Designing a minibinder against a DUF6916 protein from Ahniella

The chemical problem at this site is how to lay a helix against a surface built mostly from beta strands. Aromatic and aliphatic side chains sit there among polar groups and exposed backbone, so a binder has to cover the greasy parts without stranding hydrogen-bonding groups that were content in water. The target was a DUF6916 domain-containing protein from Ahniella, possibly just one domain of it, and the binder was an 85-residue miniprotein. All structures and binding outcomes here came from computation, and none was measured.

Target sequence: MLDLQSVAPEQFDAALNTAFNVSTGGSIQLIEVVRLKSPSPRPQAFSLTFSHPSAHLPQGIYELEHESLGKMAIFLTPIQPDKRGRLFEAVFN

Starting binder: SELENILQQIFSQFERIAREYEDDVEAFLIEYDNIIDTLEEMLAQVDDEEDKKLIKIFMKQVDRIGKPYLENYGGDDARRRRRRR

Backbone model:
Amino acid sequence: MLDLQSVAPEQFDAALNTAFNVSTGGSIQLIEVVRLKSPSPRPQAFSLTFSHPSAHLPQGIYELEHESLGKMAIFLTPIQPDKRGRLFEAVFN
Amino acid sequence: SELENILQQIFSQFERIAREYEDDVEAFLIEYDNIIDTLEEMLAQVDDEEDKKLIKIFMKQVDRIGKPYLENYGGDDARRRRRRR
Repeated sequence: MLDLQSVAPEQFDAALNTAFNVSTGGSIQLIEVVRLKSPSPRPQAFSLTFSHPSAHLPQGIYELEHESLGKMAIFLTPIQPDKRGRLFEAVFN
Repeated sequence: SELENILQQIFSQFERIAREYEDDVEAFLIEYDNIIDTLEEMLAQVDDEEDKKLIKIFMKQVDRIGKPYLENYGGDDARRRRRRR
């Protein structure tokens, strides 16, 4: 299980454009890692954007697995779809 | 802990939503209700009393952010409109 309390965006940079398996079935692709400005004491706030061509994932907590990062529990919120398909965002402050 | 991490993720998303919908109170109140529903579902699923306390702390923090928006909209009517959706 990836330790998300101390996770840095650099760990996700290497996973850009790769698939994350969803425990309930299927996979989503990490397409963006964005550094955010935050007053938080954490070293770096950031967001992740995942895509799927058509899957509907309601807002919720998902267990994902990545070949190099291992298993993780991520809170995903659907955001406005675009040309890349349906999009889902996680935020880490 | 894993619970604390997921609660922090939920709160981080809510803070971003609050900034993003600063000028769109209806959209904000929909997302606020969704966040509260998620936290209430989590509260119903845990058995440990310390975990319940932690979830309730986060619920109070979410309410603190949402309260000024409710005051601007007259409260009950905005919440009833959200629930019809």

In the starting model, the binder's first helix made most of the contacts, running from target Leu4 and Gln5 past Phe75 to Glu89, Val91 and Asn93. Its second helix reached target Ile61 and Phe75. Each variant was made from the best design so far and compared with it.

The binder was first changed by Q9H, and what followed for predicted binding was a large impairment. Binder Gln9, on the first helix, had hydrogen-bonded to the backbone of target Ala73 and Phe75 while resting against Phe92. With histidine there was no reliable bound structure. A glutamine amide can donate and accept hydrogen bonds at the end of a flexible arm, and the shorter, stiffer histidine probably could not reproduce that geometry.

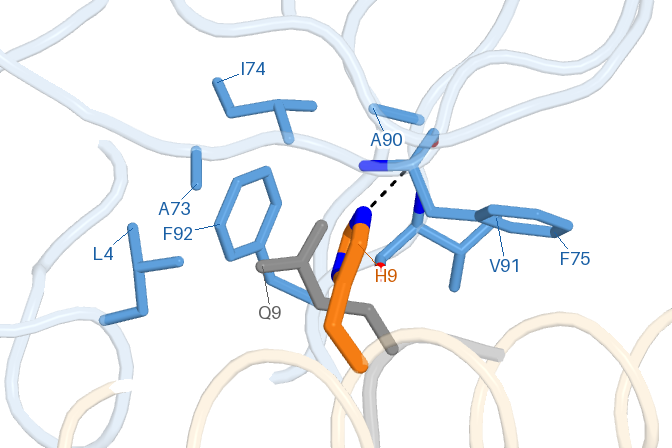
Q9H near target Ala73, Phe75 and Phe92, with the old side chain in gray, the new one in orange and target residues in blue. The close-ups each come from a single predicted structure, whose polar contacts are dashed; the text counts only contacts that most of the models share.

The T38N variant's predicted affinity rose far above that of the starting design. Binder Thr38, on the second helix, had only grazed target Gln59 and Phe75. Asn38 hydrogen-bonded to Gln59 and lay against the Phe75 ring, although binder Gln13 lost its packing with target Val91. Asparagine carries its polar groups farther out than threonine, which plausibly let it serve both a polar and an aromatic neighbor. T38N was carried forward.

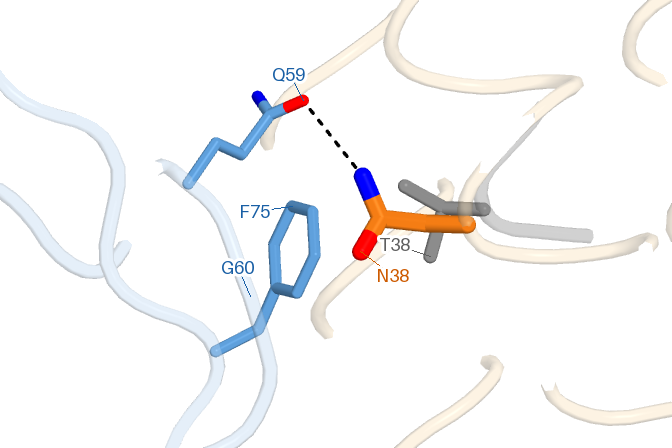
T38N beside target Gln59, Gly60 and Phe75.

The short version for S1G, E4D and Q9G together was that binding was predicted to be much worse. No convincing complex emerged. Binder Ser1, at the chain's tip, and Glu4, on the first helix, had merely brushed target Gln5, whereas glycine at position 9 removed the side chain that bonded to the target backbone. Glycine also tends to destabilize helices. Q9G was the likeliest cause, though it was not tested alone.

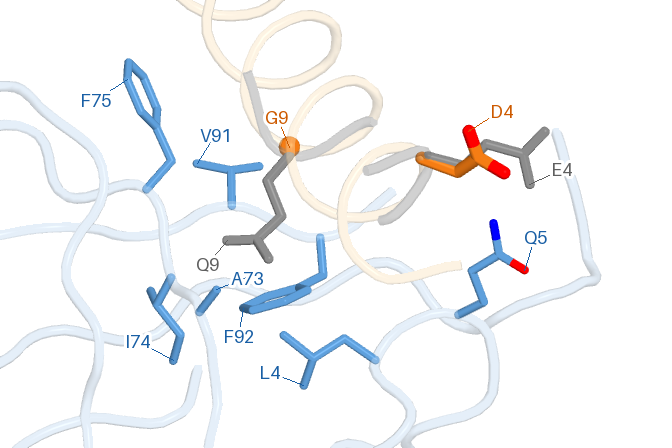
Q9G and E4D, with the variant laid onto the earlier design's pose, near target Gln5, Ala73, Phe75 and Phe92.

When the binder took on E4K, Q8D and S12A, the result was an improvement in predicted binding. All three lay on the first helix. Lys4 lost the faint contact with target Gln5, and position 8 had no lasting target contact before or after. Ala12 kept the packing against target Val91 and Asn93 but gave up the serine's hydrogen bond to the Asn93 backbone. These contacts did not explain the gain. Alanine's preference for helices may have helped, but no mutation could be credited individually. All three were kept, making this the best design so far.

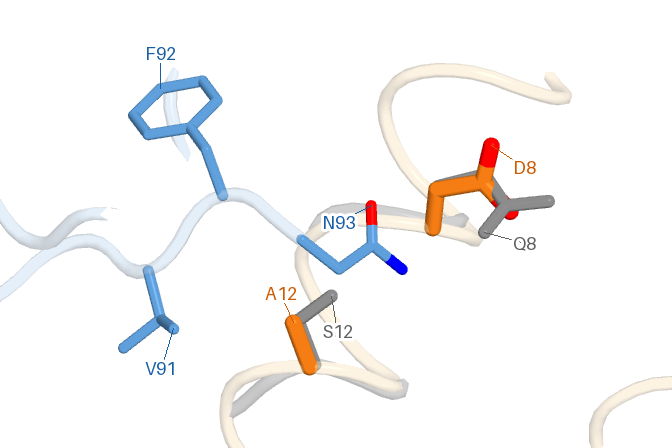
S12A and Q8D, shown with target Val91, Phe92 and Asn93.

With Q13D, R16M and I17T introduced on the first helix, the computed verdict was a severe impairment. Binder Gln13 had packed against target Phe75 and Thr77 and hydrogen-bonded to Thr77 and the Glu89 backbone. Asp13 kept the Phe75 contact and the Thr77 bond, but lost the backbone bond and put a negative charge near Glu89. Met16 still lay against target Glu89 and Val91 without arginine's salt bridge, and Thr17 lost a marginal contact with target Gln59. The binder shifted, and its Asn5 stopped packing against target Leu4. Charge repulsion was a plausible contributor, and the variant was dropped.

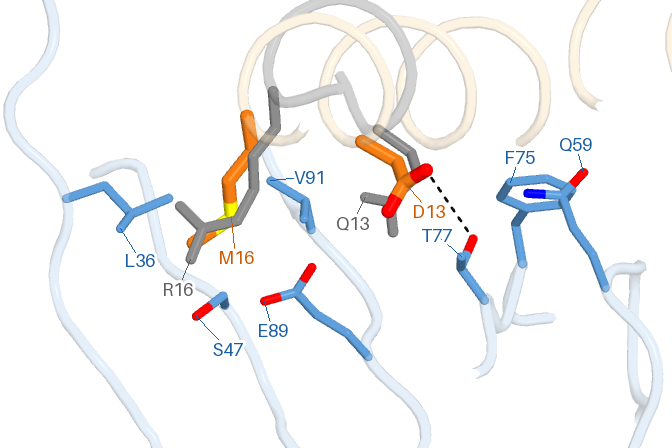
Q13D and R16M near target Phe75, Thr77, Glu89 and Val91.

Changing the binder by N5S had essentially no net effect on predicted binding. Binder Asn5, early in the first helix, had hydrogen-bonded to the backbone of target Leu4 and packed against Leu4 and Gln5. The smaller serine hardly reached either, while binder Lys4 picked up contact with target Gln5. The asparagine's interactions with this loop seemed dispensable or easily offset. With nothing gained, Asn5 stayed.

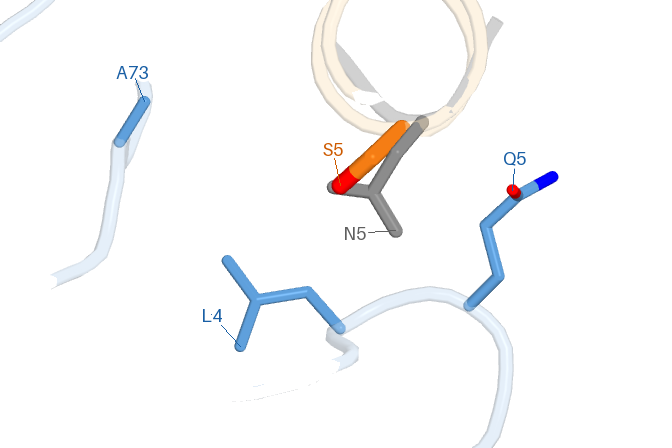
N5S beside target Leu4 and Gln5.

The variant carrying I10A, A12V and N34Q sank far below the best design so far in predicted affinity. It gave no trustworthy bound arrangement. On the first helix, binder Ile10 had covered part of target Phe75, and Ala12 had sat against Val91 and Asn93. Binder Asn34, on the second helix, had only skimmed target Gln59. Trimming Ile10 could have left a hydrophobic gap, and a branched valine could have crowded position 12, but these effects could not be separated.

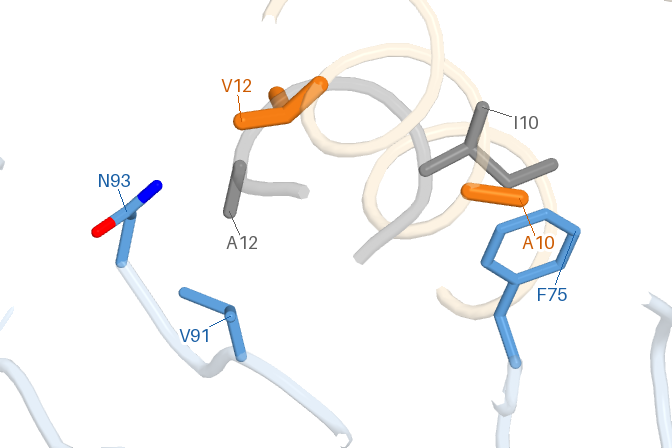
A12V and I10A near target Phe75, Val91 and Asn93.

For I35T alone, the prediction was much weaker binding. Binder Ile35, on the second helix, had packed against target Phe75, and the threonine made no persistent target contact. A new hydrogen bond between binder Asn5 and target Gln5 did not make up for it. Both side chains are beta-branched, so the loss pointed to isoleucine's extra reach and nonpolar surface, which suit an aromatic ring and may also support the binder's own core.

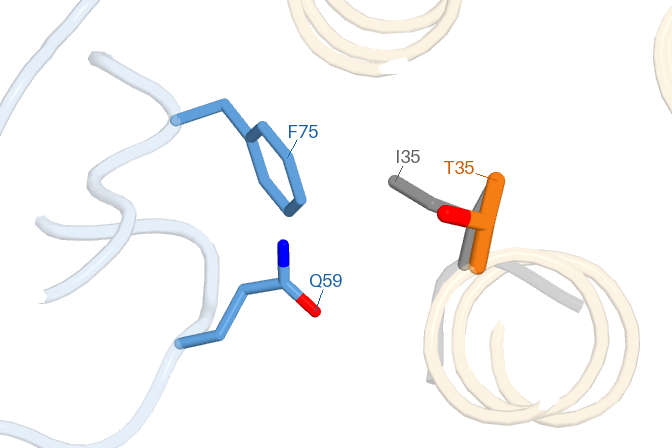
I35T beside target Gln59 and Phe75.

Giving the binder Q9E, Q13R and R16K resulted in a heavy loss of predicted binding. The complex could not be modelled with confidence. Glutamate has nearly the shape of glutamine, but its charged form cannot donate a hydrogen bond to a backbone carbonyl, making it a doubtful partner for target Ala73 and Phe75. Arg13 put a longer, charged group where glutamine had fitted against target Thr77, while Lys16 preserved the charge that had paired with target Glu89. Either glutamine replacement could have been responsible.

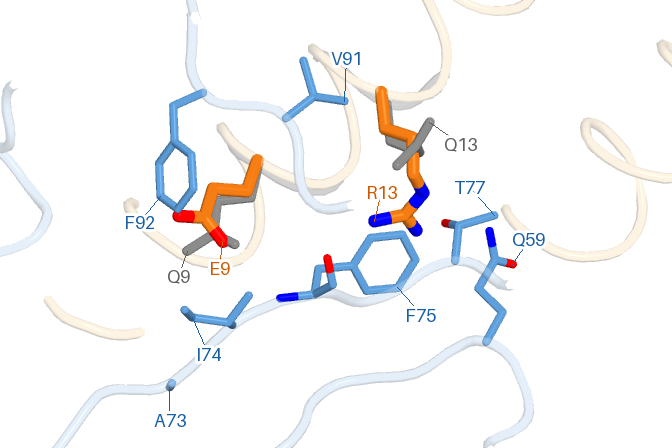
Q13R and Q9E, with the variant laid onto the earlier design's pose, near target Ala73, Phe75, Thr77 and Phe92.

Once N5F was introduced, the verdict for predicted binding was little or no change. Binder Phe5 gave up the hydrogen bond to the target Leu4 backbone and the contact with Gln5, packing instead against Leu4, Val7 and Phe92. Binder Glu2 also came to rest on target Leu4. The added hydrophobic contact brought no evident benefit, and together with the serine result this suggested a tolerant position. The mutation was not adopted.

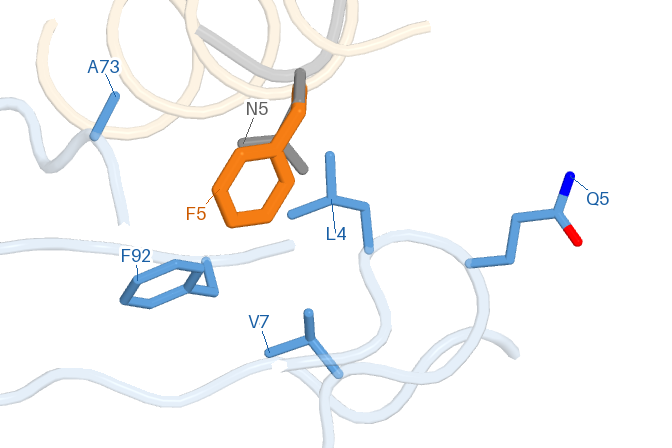
N5F among target Leu4, Gln5, Val7 and Phe92.

The binder was next changed by S1R, Q13F and I35N, and modelled binding fell sharply. Position 1 lost the hydrogen bond its backbone had been making to target Gln5. Binder Phe13 still packed against target Phe75 and Thr77 but could not hydrogen-bond to Thr77 or the Glu89 backbone. Binder Asn35 bonded to target Gln59 instead of covering Phe75, and Asn38 lost its contact with the ring too, while Met42 gained one with target Gly60. As with I35T, a polar residue at position 35 went with poorer coverage of Phe75, though the missing bonds at position 13 may have mattered as well.

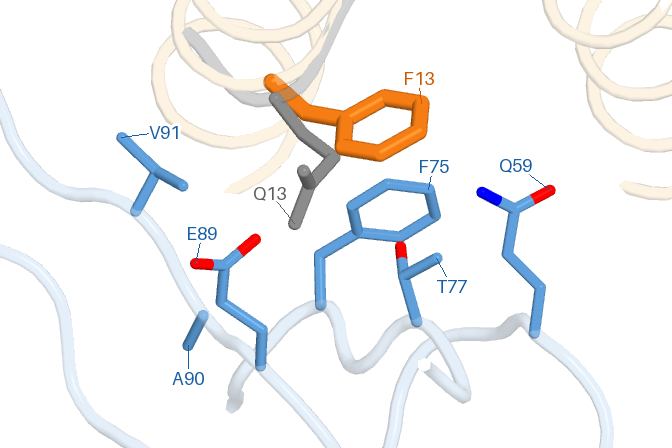
Q13F near target Phe75, Thr77, Glu89 and Val91.

The predicted affinity of the N5G, Q13S and R16N variant ended up far below that of the best design so far. Binder Gly5 scarcely met target Leu4 and Gln5, although Lys4 gained contact with Gln5. Binder Ser13 still touched target Phe75 but was apparently too short to bond to Thr77 or the Glu89 backbone. Asn16 made a hydrogen bond to target Glu89 in place of the salt bridge and lost the Val91 packing. Since position 5 had tolerated other changes, suspicion fell on positions 13 and 16, though glycine could also have loosened the helix.

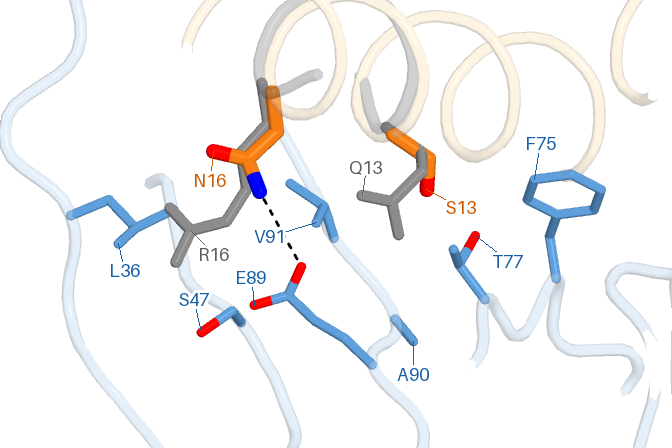
Q13S and R16N near target Phe75, Thr77, Glu89 and Val91.

For D77A, the computed answer was about the same binding. Binder position 77 lay in a loop and had no stable contact with the target as either aspartate or alanine. Removing a charge away from the interface would be expected to matter little, and the aspartate was retained.

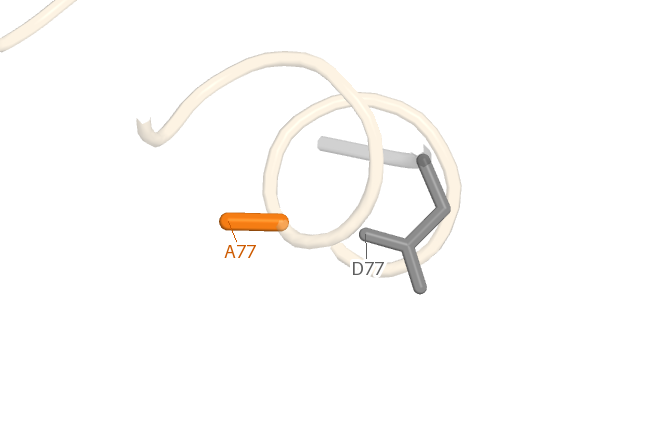
D77A, with the old binder laid onto the new pose and no target residue close enough to be drawn.

When the binder took on R16L, the result was no real change in predicted binding. Binder Arg16 had formed a salt bridge with target Glu89 and packed against Glu89 and Val91. Leucine made only glancing contact with them, while binder Gln13 regained its packing on Val91. Exposed salt bridges often contribute little, because both charges are already well solvated. This made position 13 the stronger suspect in the earlier variants that changed both positions. Arg16 remained in place.

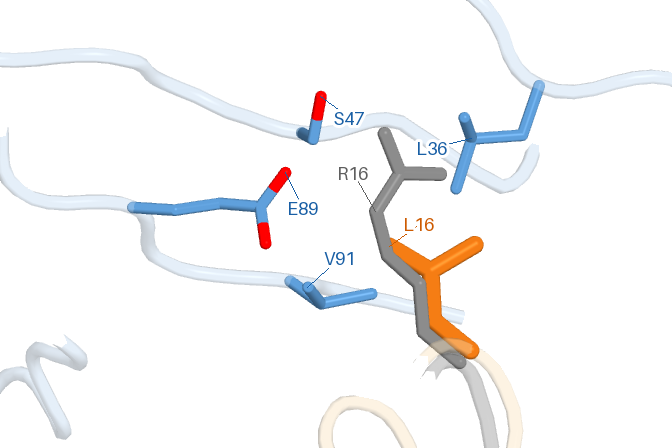
R16L near target Leu36, Ser47, Glu89 and Val91.

With Q9L introduced, the verdict was a large drop in predicted binding. No dependable placement of the binder was found. Leucine could in principle pack against target Phe92, but it has no polar group to offer the backbone of Ala73 and Phe75. Like Q9H, this single mutation suggested that position 9 depended on precisely placed hydrogen bonds.

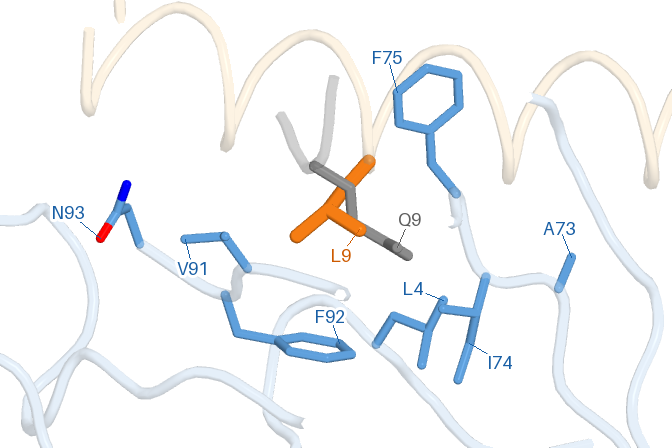
Q9L beside target Ala73, Ile74, Phe75 and Phe92.

Changing the binder by N5I, I6F and Q9E brought a major impairment in predicted binding. The modelling again failed to settle on a complex. Ile5 removed the hydrogen bond to target Leu4, Phe6 put a bulkier ring where isoleucine had fitted against target Ile61 and Ala73, and Glu9 replaced the backbone-binding amide with a charge. The outcome matched every other replacement of binder Gln9, so it said little about I6F itself.

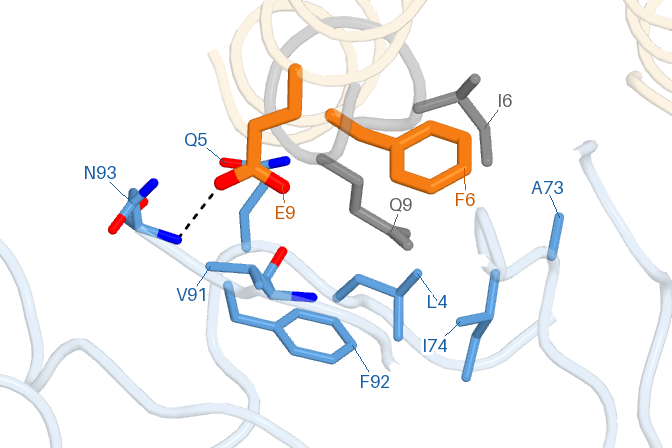
Q9E and I6F near target Leu4, Ala73, Ile74 and Phe92.

The best design overall carried E4K, Q8D, S12A and T38N. It was predicted to bind far better than the starting binder, and its interface was modelled with confidence.

Final binder: SELKNILDQIFAQFERIAREYEDDVEAFLIEYDNIIDNLEEMLAQVDDEEDKKLIKIFMKQVDRIGKPYLENYGGDDARRRRRRR

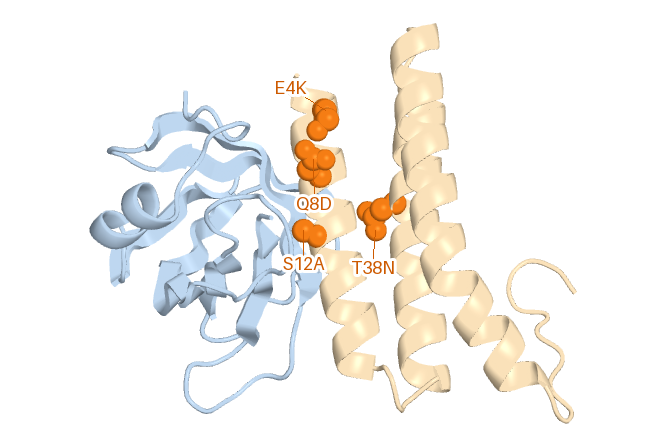
The whole final complex, with the target in pale blue, the binder in pale orange and the side chains that differ from the start as orange spheres.

For this target, the predictions favored a binder that hydrogen-bonded to exposed strand backbone while surrounding Phe75. The clearest requirement was glutamine at binder position 9, facing the backbone of target Ala73 and Phe75. Binder position 35 needed a hydrophobic side chain with isoleucine's reach, and position 38 did better with an asparagine that met both target Gln59 and Phe75. Glutamine also appeared preferable at binder position 13, bonding to target Thr77 and the Glu89 backbone, although it was only ever replaced alongside other mutations.

Binder Ile6, Ile10 and Met42 supplied further nonpolar packing around target Ile61, Ala73 and Phe75, and a small alanine fitted at position 12, but their individual importance was not established. Binder positions 5, 16 and 77 tolerated the single mutations tried. The predictions argued against replacing Gln9 or putting a small polar residue at position 35 and, less firmly, against losing the hydrogen bonds of Gln13 or bringing a negative charge close to target Glu89.